# Side-chain chemistry at a nanobody interface with gamma-glutamylcyclotransferase

The site on human gamma-glutamylcyclotransferase posed a problem of mixed chemistry. Built mostly from strands, it presented hydrophobic side chains beside polar and charged groups, so a binder had to cover the former without denying the latter their hydrogen bonds. All structures described here were generated by a model, and effects on binding were computed from them rather than measured.

Target sequence: MANSGCKDVTGPDEESFLYFAYGSNLLTERIHLRNPSAAFFCVARLQDFKLDFGNSQGKTSQTWHGGIATIFQSPGDEVWGVVWKMNKSNLNSLDEQEGVKSGMYVVIEVKVATQEGKEITCRSYLMTNYESAPPSPQYKKIICMGAKENGLPLEYQEKLKAIEPNDYTGKVSEEIEDIIKKGETQTL

Starting nanobody: DVQLVESGGGLVQAGGSLRLSCAASGFTFSTYAMYWGRQAPGKGREWVSGIFTPGGLKAYASSVKGRFTISRDNAKNTLYLQMNNLKPEDTALYYCARRDEESKSPGALYWGQGTQVTVSS

Numbering runs sequentially along each chain and follows no antibody convention. Initially, binder residues W47, F52, L57 and A59 covered a largely hydrophobic patch formed by target F49, V106, I108, V110, L126 and T128. Binder T31, A33 and T53 gathered around target Q73, while in CDR3, S105 hydrogen-bonded to target S132 and P106 rested against target D52 and F72. Each step was compared with the parent sequence, the best design up to that point.

## The binding loops and the surroundings of target Q73

Carrying A33T and T53I, the nanobody was predicted to bind far more weakly than the parent sequence. Both original residues had engaged target Q73, A33 by packing and T53 by hydrogen bonding, and the variant could not be placed reliably. Crowding at 33 or loss of the hydroxyl at 53 might have been responsible.

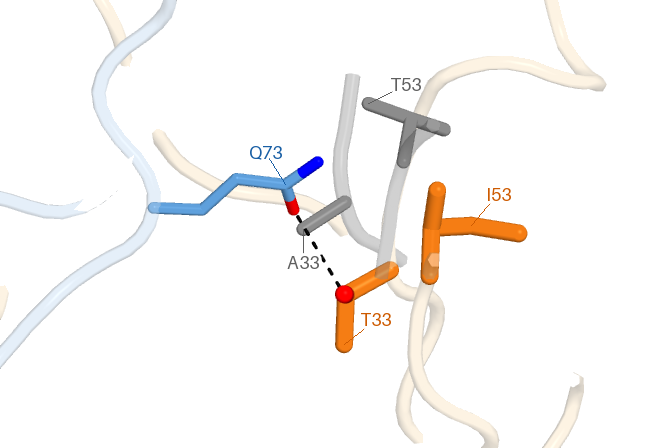
A33T and T53I beside target Q73, with old side chains in gray, new ones in orange and target residues in blue. In every panel, a dashed line is a polar contact in that particular model; only those that persist from model to model count as bonds in the text.

For this binder, L57K greatly hindered predicted binding. Leucine had lain against target V110, whereas lysine yielded no dependable complex, perhaps because a charge was poorly suited to the hydrophobic patch.

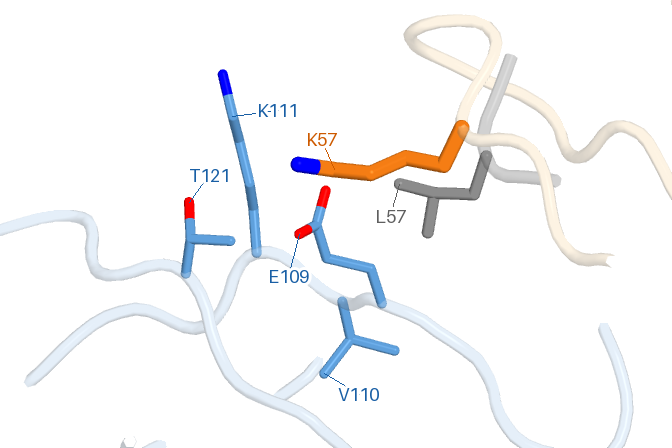
L57K with target E109, V110, K111 and T121.

Should the binder carry K104P, its affinity was expected to hold steady. Neither residue made lasting contact with the target. Binder G107 gained a backbone hydrogen bond to target N129, T31 lost its bond to target Q73, and the parent sequence was retained.

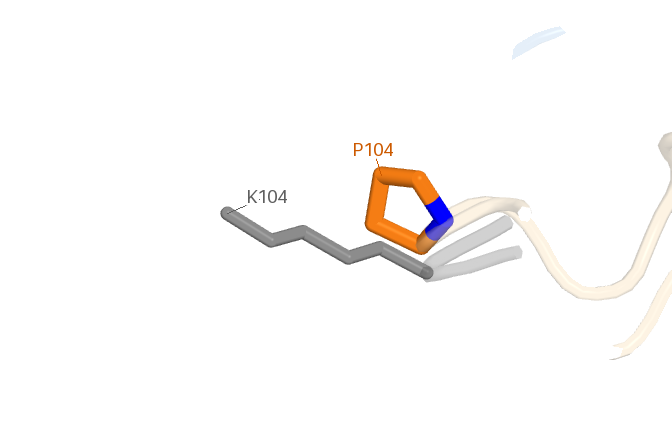
K104P, with no target residue near enough to draw.

When the binder took on Y32N and A33H, the computed result was a large loss of binding. Y32 had only grazed target Q73, while A33 had sat against it, and no credible pose remained. Histidine may have been too bulky, although its effect was not isolated.

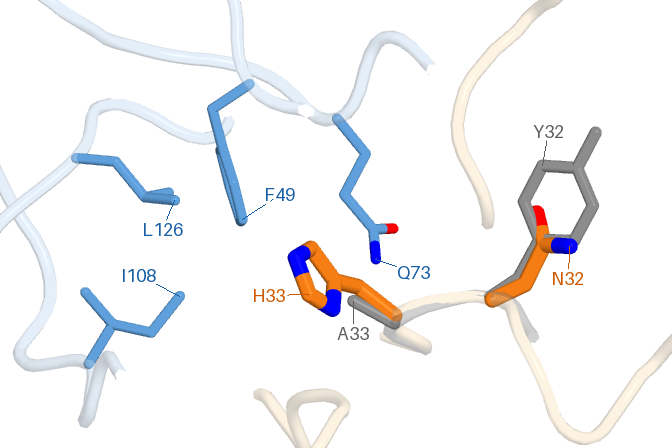
Y32N and A33H with target F49, Q73, I108 and L126, the old binder overlaid on the new pose.

T31L appeared to have no effect on modelled binding and was not kept. The backbone hydrogen bond to target Q73 gave way to a glancing contact, possibly offset by new interactions such as binder R99 against target F72.

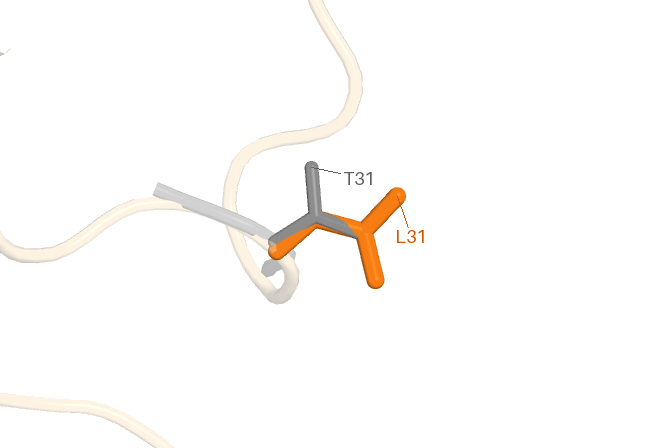
T31L, with no target residue within drawing range.

As a result of P106M, predicted affinity decreased. Methionine preserved proline's contacts with target D52 and F72 and added a backbone hydrogen bond to target S132. Binder P54 parted from target D48, but the contacts did not clearly explain the decline.

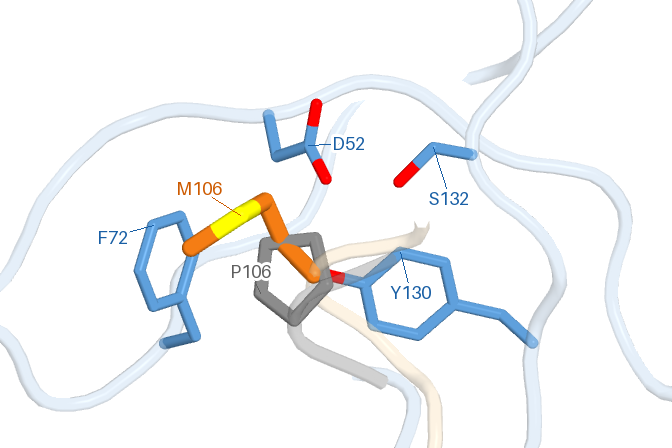
P106M with target D52, F72, Y130 and S132.

Carrying G55F, the nanobody was modelled as a much weaker binder. Glycine had made no stable target contact, yet phenylalanine left the pose uncertain. CDR2 may have needed a backbone conformation that glycine adopts easily, or lacked room for a ring.

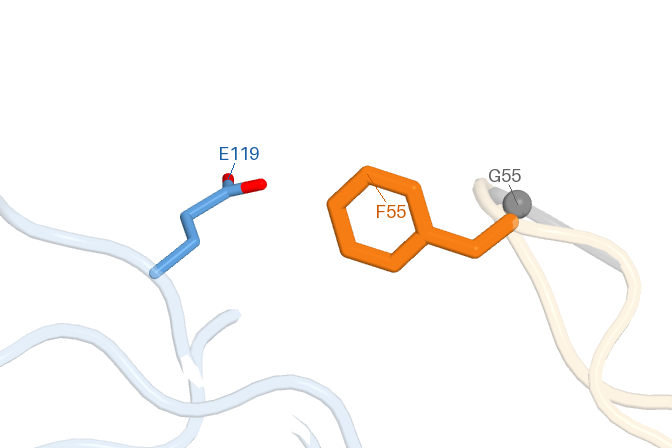
G55F with target E119.

For this binder, T31R was predicted to be neutral, and the starting design remained the parent sequence. Arginine kept the backbone hydrogen bond to target Q73. Together with the leucine result, this suggested that the side chain at 31 mattered little.

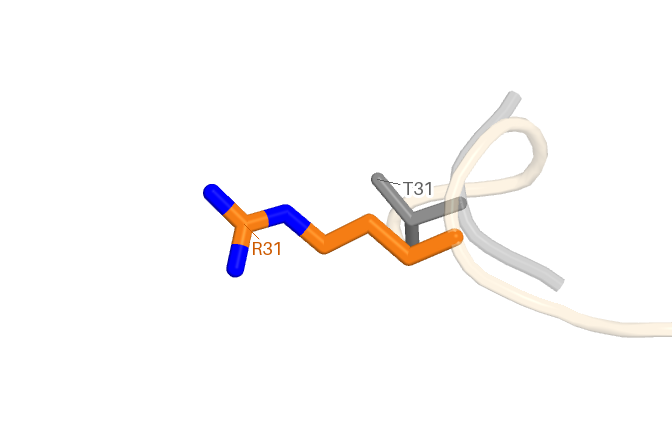
T31R, with no target residue close enough to show.

## The hydrophobic patch and its flanking loops

Should the binder carry Y32T and L57I, its affinity was expected to rise, and both substitutions entered the parent sequence. Position 32 still only brushed target Q73, whereas position 57 exchanged target V110 for F49 and I108. Isoleucine, branched nearer the backbone, may have fitted the patch better, but neither substitution was tested alone.

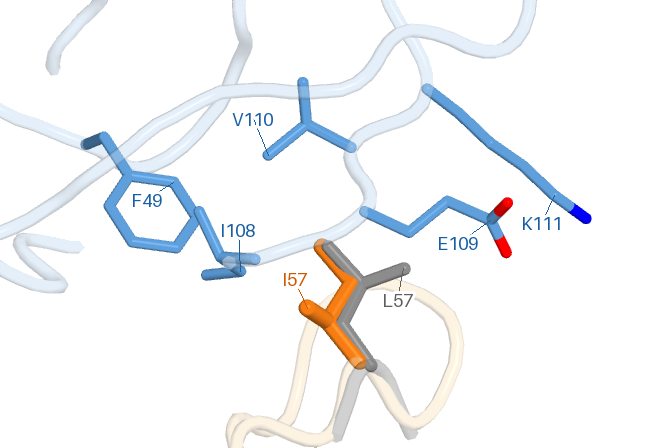
L57I with target F49, I108, E109, V110 and K111.

When the binder took on G107P, the modelled result was a severe loss of binding. Glycine had skimmed target N129 and Y130, and proline gave no trustworthy pose. Its ring restricts the backbone and removes the amide hydrogen, either of which could have disturbed CDR3.

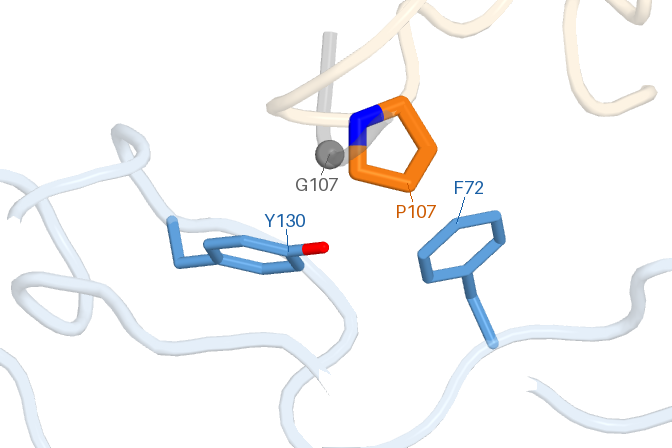
G107P with target F72 and Y130.

A59W appeared to improve predicted binding and was carried forward. Alanine had reached only target I108, but the indole spread across V106, I108, L126 and T128, plausibly burying more nonpolar surface. Binder W47 also left target V106 to lie against N129 and Y130, forming a backbone hydrogen bond to N129.

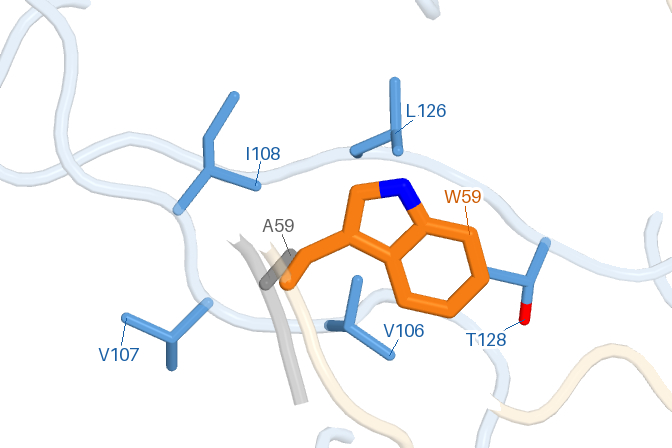
A59W with target V106, V107, I108, L126 and T128.

After P54H, computed affinity held, and the parent sequence stayed unchanged. Proline had by then rested against target Q73, while histidine found no consistent partner. Binder T53 traded a hydrogen bond to Q73 for packing, suggesting some tolerance in these contacts.

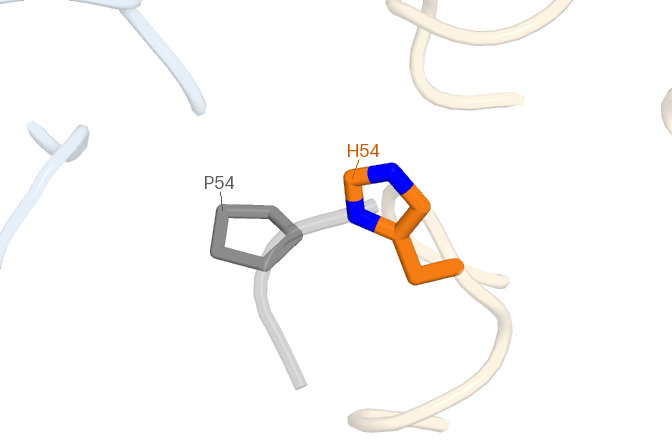
P54H, with the old binder overlaid on the new pose and no target residue in range.

Carrying W59M, the nanobody was predicted to be a far weaker binder than the parent sequence. Methionine retained only target I108, the binder shifted, and its T31 and A33 lost their contacts with target Q73. A flexible chain evidently could not stand in for the broad, rigid ring.

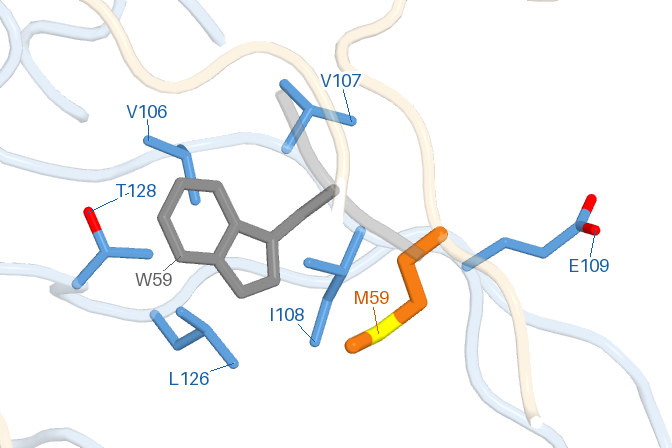
W59M with target V106, V107, I108, E109, L126 and T128.

For this binder, T32S with P106R was neutral in the predictions and was not adopted. Serine, like threonine, scarcely met target Q73. Arginine kept proline's packing and added a salt bridge to target D52 and a backbone hydrogen bond to target S132. These gains may have been cancelled by the nearby positive charge of target K50 and by hydrogen bonds lost from binder S105 and G107.

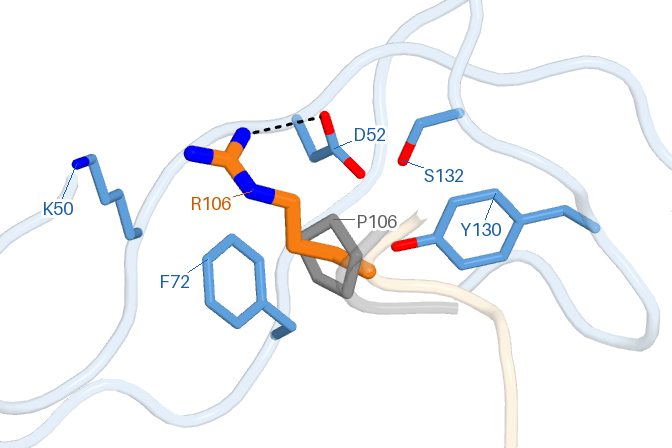
P106R with target K50, D52, F72, Y130 and S132.

Should the binder carry W59A and P106M, its affinity was expected to fall. Alanine touched only target I108, binder W47 lost target N129 and Y130, and methionine made the same contacts as before. Both substitutions probably contributed, since each residue had been the poorer choice in a single comparison.

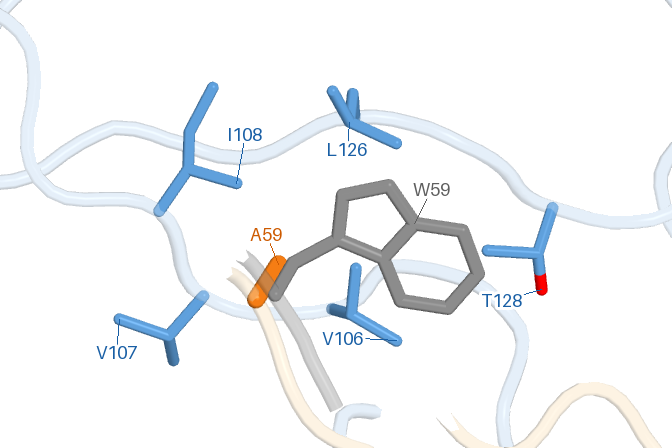
W59A with target V106, V107, I108, L126 and T128.

When the binder took on P54L, the predicted result was a large loss of binding. Proline had lain against target Q73, and leucine produced no reliable arrangement. Because histidine had been tolerated, neither added bulk nor the loss of proline alone explained this.

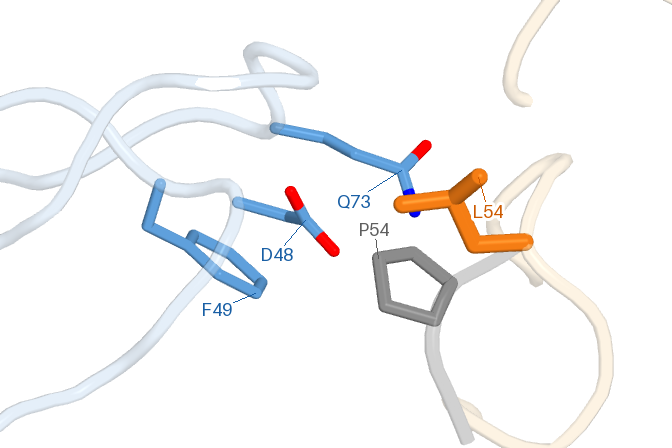
P54L with target D48, F49 and Q73.

I57V with W59L appeared to impair modelled binding severely. Valine lost isoleucine's contacts with target F49 and V110, which L59 met instead in a shifted pose, leaving the surface tryptophan had covered. Contacts with target Q73 were also lost. The resemblance to W59M pointed to position 59, although valine could have contributed.

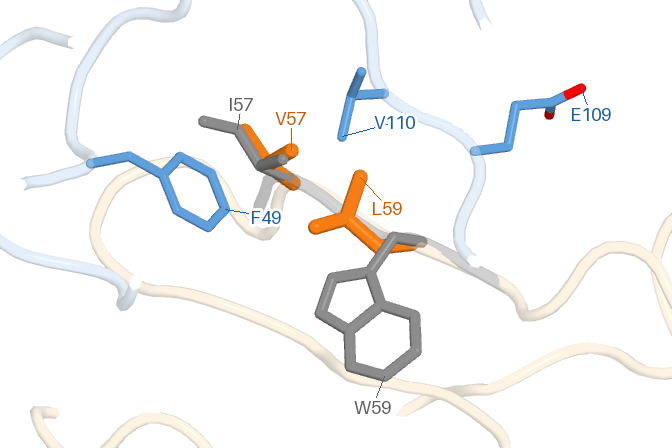
I57V and W59L with target F49, E109 and V110, the old binder overlaid on the new pose.

## CDR3 beside target F72 and S132

As a result of P106A, predicted affinity increased slightly, and alanine joined the parent sequence. It gave up target D52, stayed against F72 and gained a backbone hydrogen bond to S132. Methionine and arginine had formed that bond without a net benefit, so alanine's small advantage may have come from making it without having to immobilize a long side chain.

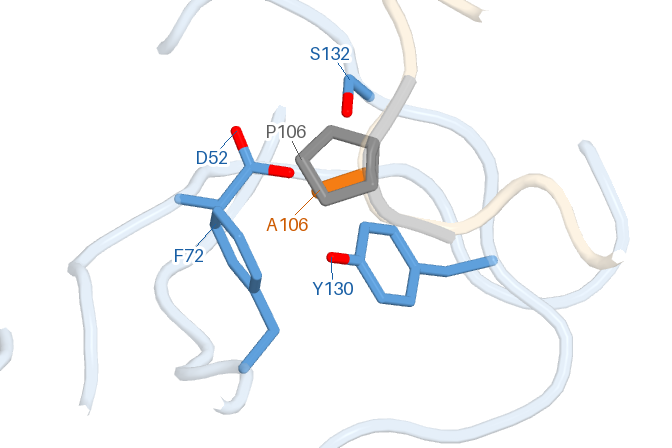
P106A with target D52, F72, Y130 and S132.

Carrying S105Y, the nanobody was expected to bind much more weakly. Serine had nestled against target S132 and hydrogen-bonded to its backbone and side chain, whereas tyrosine gave no convincing pose. Its ring probably held the hydroxyl too far out to reproduce those bonds.

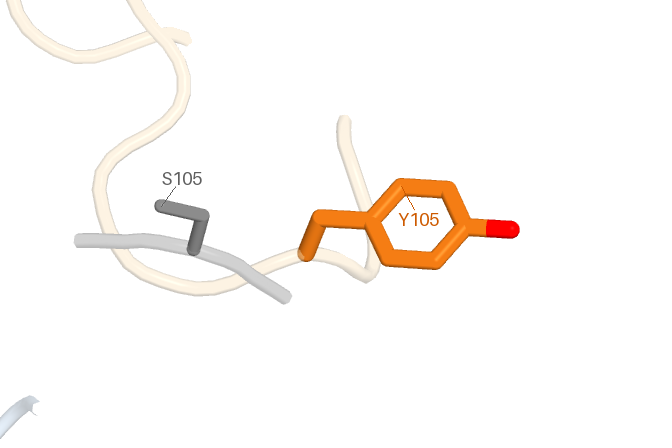
S105Y, with the old binder overlaid on the new pose and no target residue near enough to draw.

## The interface as a whole

The best design carried Y32T, L57I, A59W and P106A. Its interface was modelled with confidence, and it was predicted to bind far better than the starting nanobody.

Final sequence: DVQLVESGGGLVQAGGSLRLSCAASGFTFSTTAMYWGRQAPGKGREWVSGIFTPGGIKWYASSVKGRFTISRDNAKNTLYLQMNNLKPEDTALYYCARRDEESKSAGALYWGQGTQVTVSS

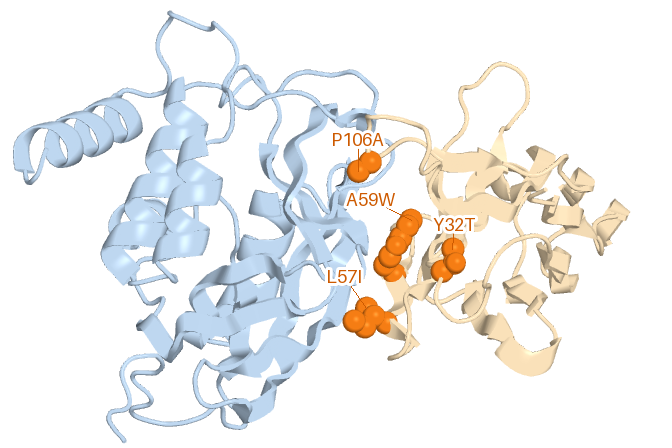
The final complex, with the target in pale blue, the binder in pale orange and side chains that differ from the start as orange spheres.

The predictions favored broad hydrophobic coverage of the target's strands, with binder W59 over target V106, L126 and T128, accompanied by binder W47, F52 and a branched aliphatic residue at 57. Isoleucine did best there, though it arrived together with Y32T. At the polar contacts they favored compact side chains: binder A33 and T53 at target Q73, S105 at target S132, and, narrowly, A106 against target F72. Binder positions 31 and 104 tolerated the changes tried.

The predictions argued against lysine at 57, any tested replacement of W59, leucine at 54, methionine at 106 and tyrosine at 105. They also disfavored both paired substitutions that enlarged A33. The binder's glycines at 55 and 107 were best left in place, a reminder that residues with little direct contact may still shape the loops that carry an interface.